Scientist: A tyrosine sits on a strand of the cell division protein ZapA from Oscillospiraceae, at a site that also takes in neighbouring helices. ZapA is our target, and the binder is a 94-residue minibinder.

Target: MANKLQVKICGQEYTLVSDDSREYMLEMADYVDRKMVAVKNQNNRLSTSMAAILVALNVADDMKHAEAKAKEALNSQAAEIALLKKKLDESAKKLAELQTNLSGTAGAPRQQPRQGSKK

Starting binder: PPPPEPLRLVLRLDDDEVDIELVIDIVGDDEEITVRVEVSDDDKGETRTLELEAKPSDGQSAADVAAIALVLAAPMAKDDDERRLLLAAMLRAV

How do they meet?

Colleague: Every structure and effect on binding here is inferred by computation, not observed. The binder's fourth strand pairs with the target strand carrying that tyrosine, Tyr14, while the binder's two helices lie against the target's helices.

Scientist: What does P75V do? Pro75, in the binder's first helix, rests on target Met28, and its backbone hydrogen-bonds to target Tyr24.

Colleague: The predicted effect is strongly positive, and this design becomes the parent sequence. Val75 gives up that hydrogen bond but packs against target Met28, Tyr31 and Val32. Valine probably fills this hydrophobic patch better, and it restores the backbone NH that proline denies a helix.

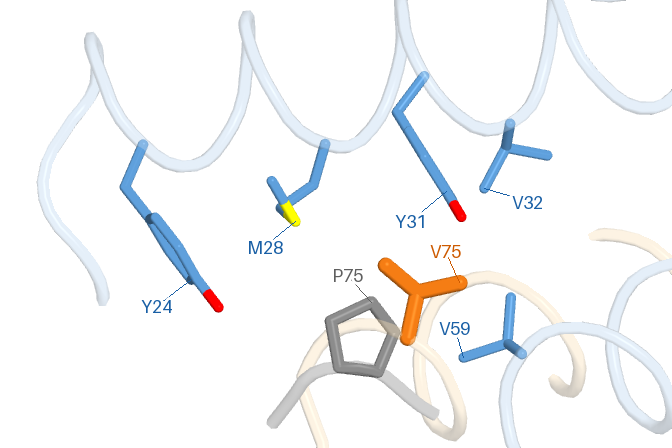
P75V among target Tyr24, Met28, Tyr31, Val32 and Val59, with the old side chain gray, the new one orange and target residues blue. Dashes in these pictures mark polar contacts in a single prediction; some don't hold up in repeat predictions, and the text doesn't count them.

Scientist: And L52F+L91V? Leu52, on the binder's pairing strand, contacts target Tyr14 and Leu16. Leu91, in the second helix, only grazes target Ile53.

Colleague: It ranks lower than the parent sequence. Phe52 keeps Leu16 but loses Tyr14, Val91 has no lasting contact, and binder Leu72 moves off target Ile9. The ring may disturb the packing between strand and helix, though either swap could be responsible.

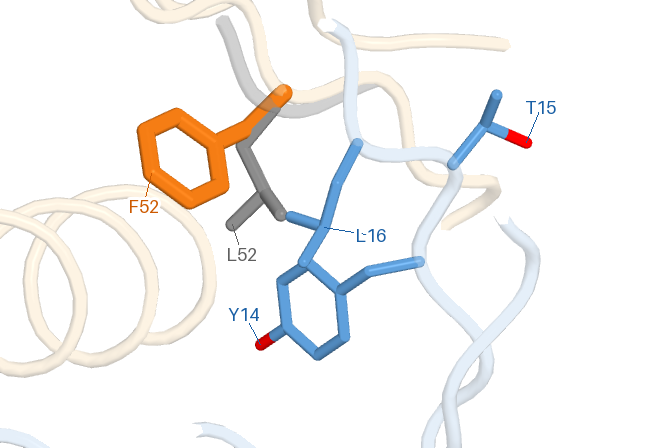
L52F beside target Tyr14, Thr15 and Leu16.

Scientist: I68V shortens a side chain in the first helix that reaches target Ile9, Tyr14, Met36 and Thr48. How does it fare?

Colleague: It scores level with the parent sequence, so Ile68 stays. Valine still meets Ile9 and Tyr14, which suggests that the contacts with Met36 and Thr48 are dispensable.

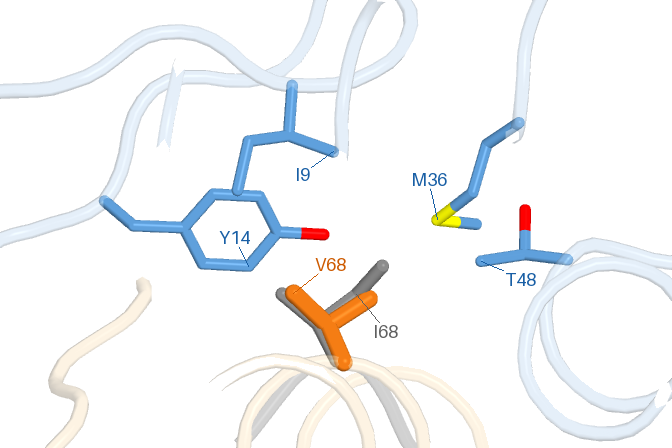
I68V among target Ile9, Tyr14, Met36 and Thr48.

Scientist: What about E53Q+I68V? Besides that same Ile68, it replaces binder Glu53, which packs on target Thr15 and pairs with its backbone.

Colleague: The predicted effect is neutral. Gln53 keeps both interactions, and Val68 again holds Ile9 and Tyr14. Strand pairing uses backbone atoms, so the side chain's charge probably matters little.

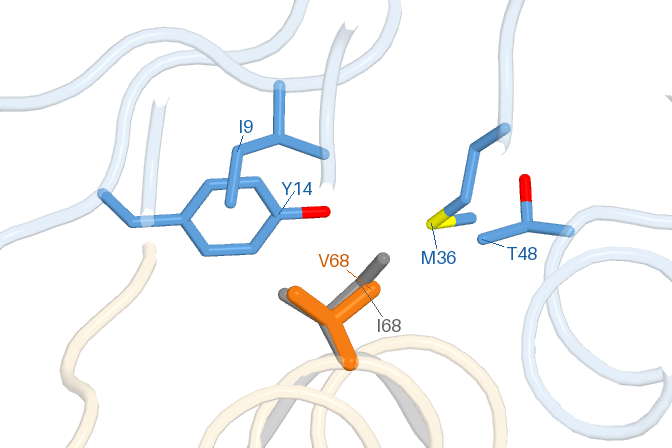
I68V, from E53Q+I68V, with target Ile9, Tyr14, Met36 and Thr48.

Scientist: Take L52F+D80A. Binder Leu52 lies on target Tyr14 and Leu16, and Asp80, in the second helix, is near the like charge of target Glu67.

Colleague: This design is expected to be a weaker binder. Ala80 removes the charge and hardly reaches Glu67, while Phe52 again loses Tyr14 and binder Leu72 leaves target Ile9. The repeated pattern casts suspicion on phenylalanine.

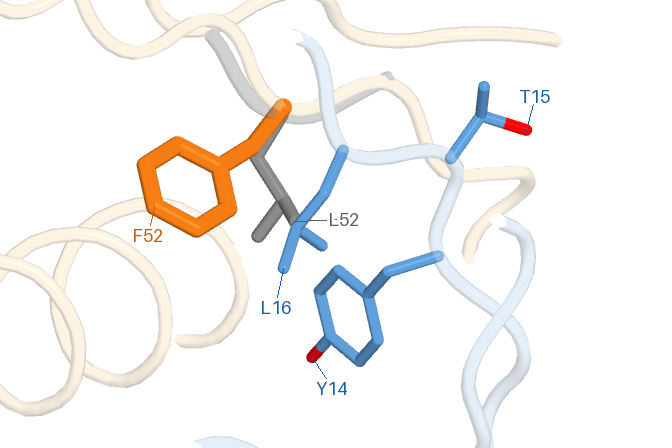
L52F, from L52F+D80A, against target Tyr14, Thr15 and Leu16.

Scientist: How does D64Y compare? Asp64, in the binder's first helix, touches target Thr48 and hydrogen-bonds to target Ser49.

Colleague: It scores far below the parent sequence. Tyr64 keeps the Thr48 contact but loses the hydrogen bond. A small carboxylate suits the polar residues of this target helix, and a large ring probably fits poorly there.

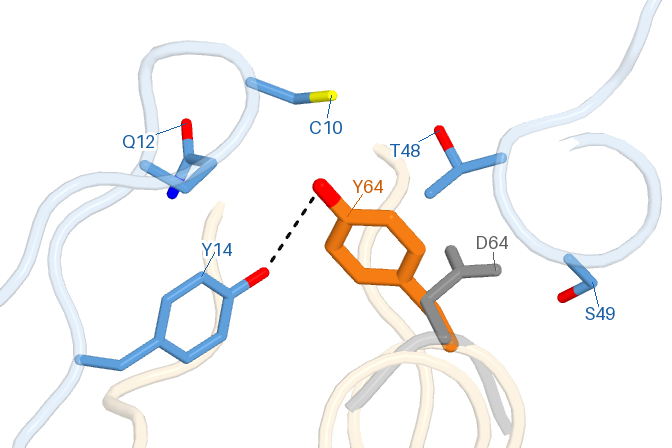
D64Y near target Cys10, Gln12, Tyr14, Thr48 and Ser49.

Scientist: And L52M+V65M? Binder Leu52 touches target Tyr14 and Leu16, and Val65, in the first helix, also leans on Tyr14.

Colleague: The predicted effect is negative. Both methionines keep those contacts, but binder Leu50 loses target Leu16 and binder Glu53 stops packing on target Thr15. Longer, more flexible side chains may unsettle the strand, so merely touching Tyr14 seems insufficient.

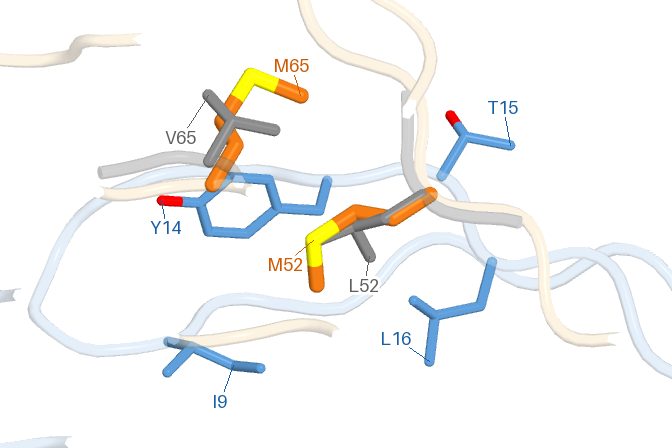
L52M+V65M with target Ile9, Tyr14, Thr15 and Leu16.

Scientist: I68Q+M76I alters the first helix, where Ile68 meets target Ile9, Tyr14, Met36 and Thr48, and Met76 meets target Asp20, Tyr24 and Met28. What happens?

Colleague: It ranks far lower, and the prediction finds no reliable binding arrangement, so there are no new contacts to read. Burying a polar amide where valine is tolerated is a plausible cause, but the branched Ile76 could also contribute.

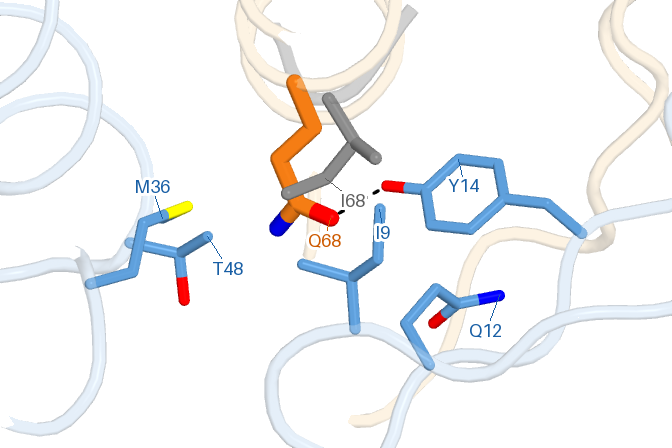
I68Q, from I68Q+M76I, with target Ile9, Gln12, Tyr14, Met36 and Thr48.

Scientist: What of S57V? Ser57, in a binder loop, hydrogen-bonds to target Gln12.

Colleague: The ranking is essentially unchanged, and serine stays. Val57 packs against Gln12 instead. That hydrogen bond seems to add little, perhaps because water competes for it.

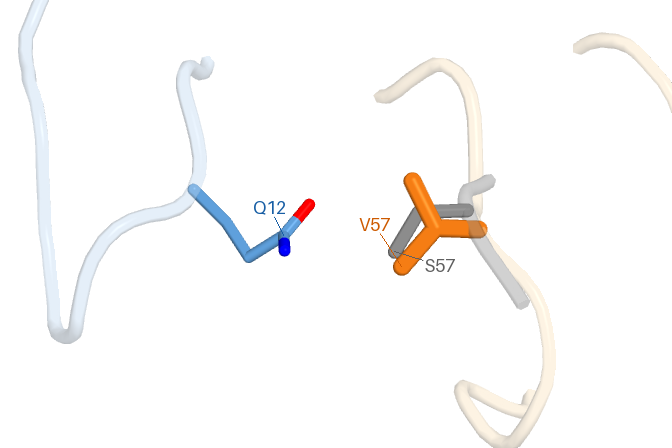
S57V next to target Gln12.

Scientist: And V71P, in the first helix, where valine sits on target Ala52, Val55 and Ala56?

Colleague: The design scores below the parent sequence. Pro71 keeps those partners and adds target Val32, but the binder's strand loses packing on target Thr15 and Leu16, and binder Arg48 loses its salt bridge to target Asp20. Proline probably strains the helix, at a cost the added contact cannot repay.

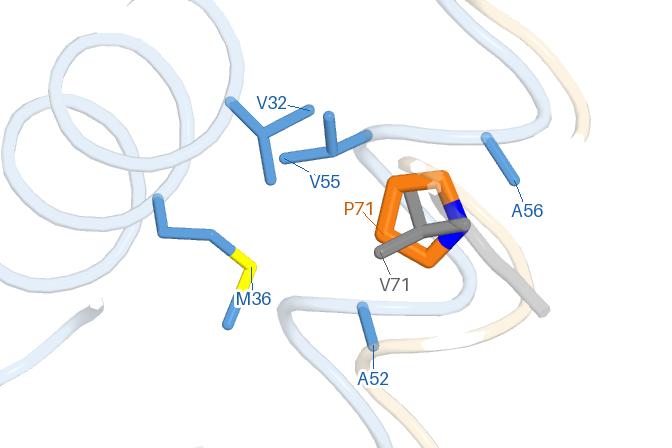
V71P among target Val32, Met36, Ala52, Val55 and Ala56.

Scientist: L52Q+A54L changes the pairing strand. Leu52 covers target Tyr14 and Leu16, and Ala54 also touches Tyr14. What is the forecast?

Colleague: It is expected to be a much weaker binder, with no dependable placement on the target. Glutamine would put a polar group against a hydrophobic surface, which may be the trouble, though Leu54's share is unknown.

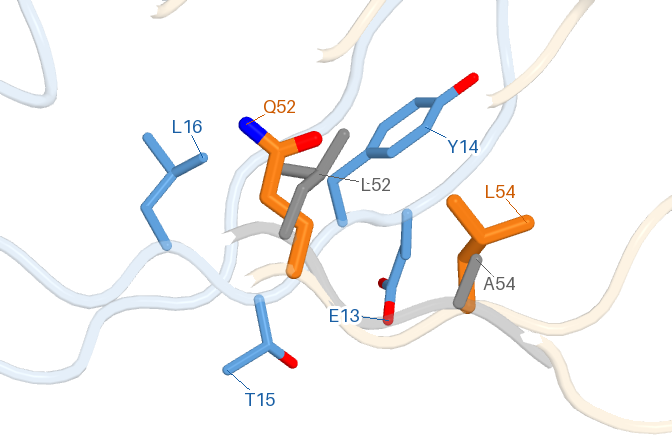
L52Q+A54L with target Glu13, Tyr14, Thr15 and Leu16.

Scientist: What about L9T+V94A? Leu9, on the binder's first strand, has no consistent target contact, and Val94, at the chain's end, packs on target Ile53.

Colleague: It ranks higher and becomes the parent sequence, keeping Val75. Thr9 also stays clear of the target, Ala94 only brushes Ile53, and binder Leu87 loses target Ala56. The contacts don't explain the gain, and neither swap can be credited alone.

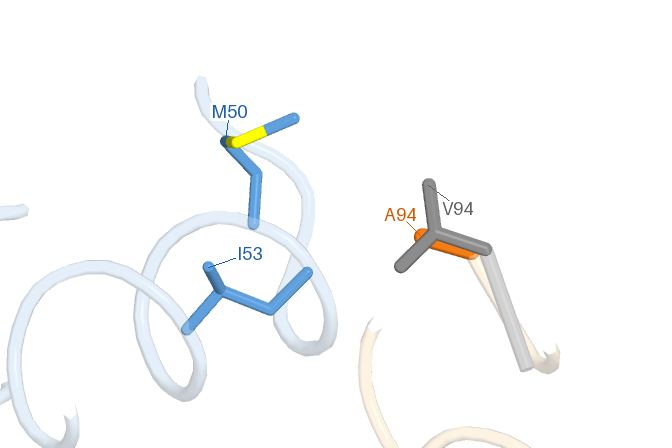
V94A, from L9T+V94A, near target Met50 and Ile53.

Scientist: How about A54Q+Q60E? Binder Ala54 touches target Tyr14, while Gln60, in a binder loop, hydrogen-bonds to Tyr14 and rests on target Gln12.

Colleague: Against the new parent sequence, the predicted effect is negative. Both replacements keep those contacts, although binder Glu53 and Leu91 lose packing on target Thr15 and Ile53, respectively. Extra polarity or charge beside the tyrosine ring may be costly, but the cause is unclear.

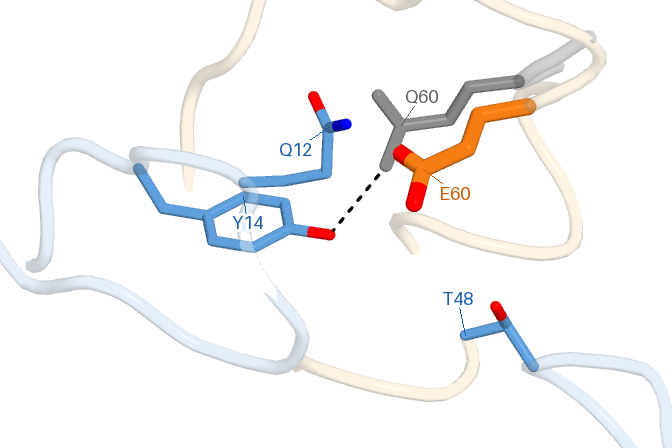
Q60E, from A54Q+Q60E, with target Gln12, Tyr14 and Thr48.

Scientist: And A54I alone, replacing that same alanine against target Tyr14?

Colleague: It ranks about even, so alanine remains. Ile54 touches target Glu13 as well as Tyr14, while binder Glu53 loses its packing on target Thr15. There seems to be room for a larger hydrophobic group, but no net reward.

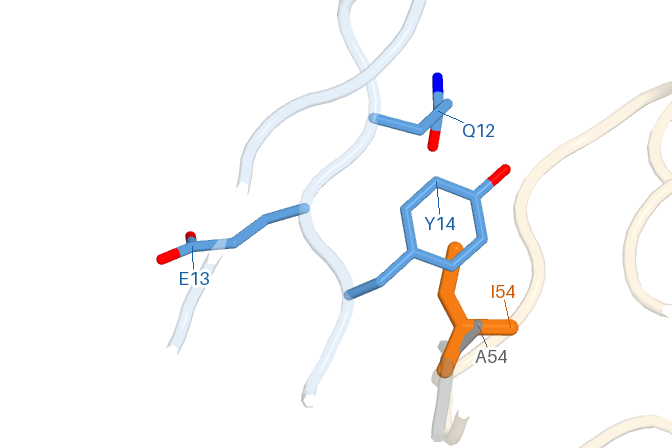
A54I beside target Gln12, Glu13 and Tyr14.

Scientist: What does A67N do? Ala67, in the first helix, lies against target Thr48 and Ser49.

Colleague: No real change is predicted, and the swap is not kept. Asn67 hydrogen-bonds to Ser49, as binder Asp64 also does in this design, but it leaves Thr48. The new bonds may only repay the cost of taking polar groups out of water.

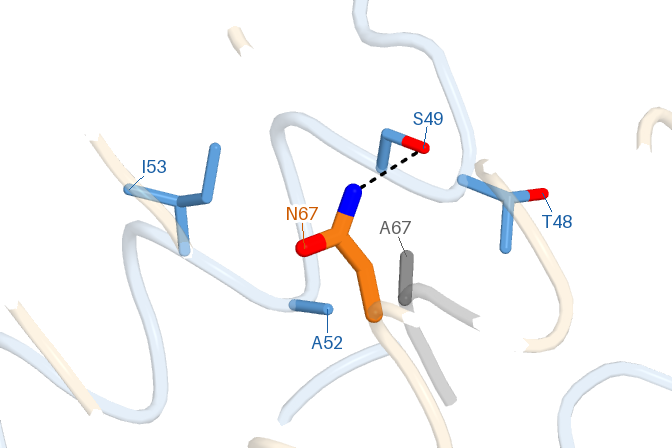
A67N near target Thr48, Ser49, Ala52 and Ile53.

Scientist: And Q60R+D80P? Binder Gln60 packs on target Gln12 and hydrogen-bonds to target Tyr14, while binder Asp80 just skims target Met63.

Colleague: It scores alongside the parent sequence, which stands. Arg60 packs on Gln12 and Tyr14 and hydrogen-bonds to Gln12 and the backbone of target Glu13, but binder Ile68 loses Tyr14. Pro80 scarcely reaches target Glu67. The gains and losses may cancel.

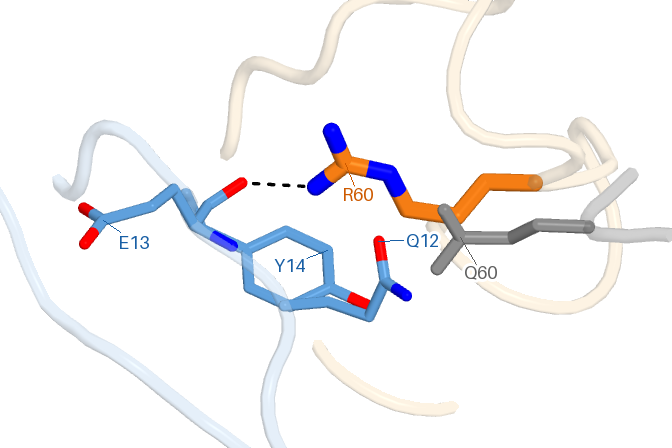
Q60R, from Q60R+D80P, with target Gln12, Glu13 and Tyr14.

Scientist: What of V37I+L52F? Val37, on the binder's third strand, has no regular target contact, and Leu52 spans target Tyr14 and Leu16.

Colleague: It ranks lower. Ile37 stays off the interface, Phe52 loses Tyr14, and binder Leu72 shifts from target Ile9 and Ala29 toward Leu16 and Met28. Phenylalanine never appears alone, but the same result with different partner swaps suggests that it fits poorly.

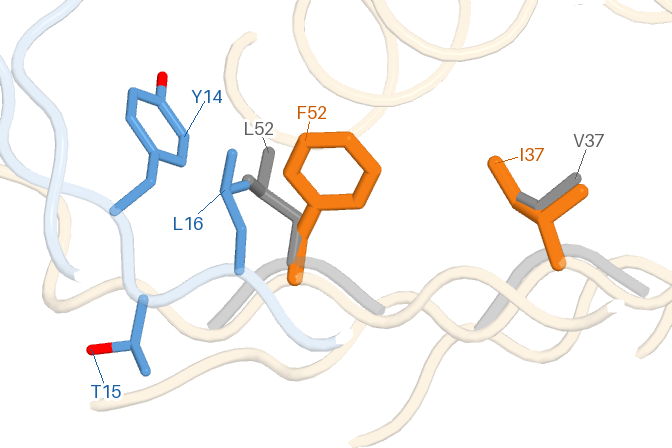
L52F, from V37I+L52F, with target Tyr14, Thr15 and Leu16.

Scientist: Which design comes out best overall?

Colleague: The one carrying L9T+P75V+V94A. It ranks far above the start, with a confidently predicted interface.

Its sequence is: PPPPEPLRTVLRLDDDEVDIELVIDIVGDDEEITVRVEVSDDDKGETRTLELEAKPSDGQSAADVAAIALVLAAVMAKDDDERRLLLAAMLRAA

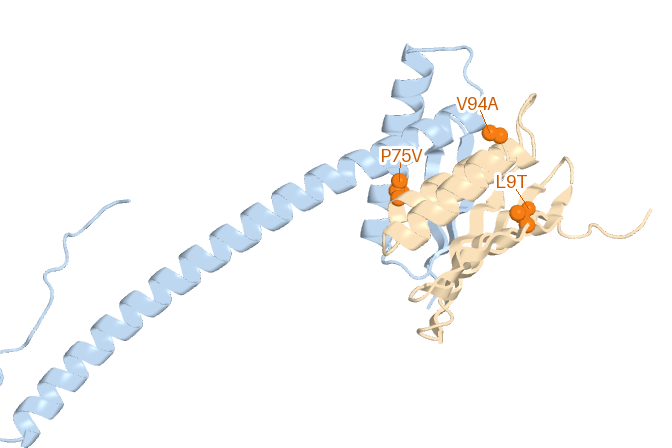
The whole final complex, with the target pale blue, the binder pale orange and the side chains that differ from the start as orange spheres.

Scientist: So what does this target want from a binder?

Colleague: The predictions favor a paired strand beside a helix with a hydrophobic face. Binder positions 51 and 53 supply backbone hydrogen bonds to target Val17 and Thr15, and leucine does best at 52, across target Tyr14 and Leu16. In the helix, they favor isoleucine or valine at 68, against target Ile9 and Tyr14, and valine at 71 and 75, against the target's helices. Valine at 75 gives the clearest gain. Binder Leu72, Met76 and Met90 extend that hydrophobic surface, though no design tests them singly.

At binder position 64, the small, polar aspartate is preferred to tyrosine. Positions 57 and 67 look permissive, and extra hydrogen bonds at the edge bring no predicted benefit. The predictions argue against proline at 71 or 75 and, less certainly because those swaps come in pairs, against phenylalanine or methionine at 52 and glutamine at 52 or 68.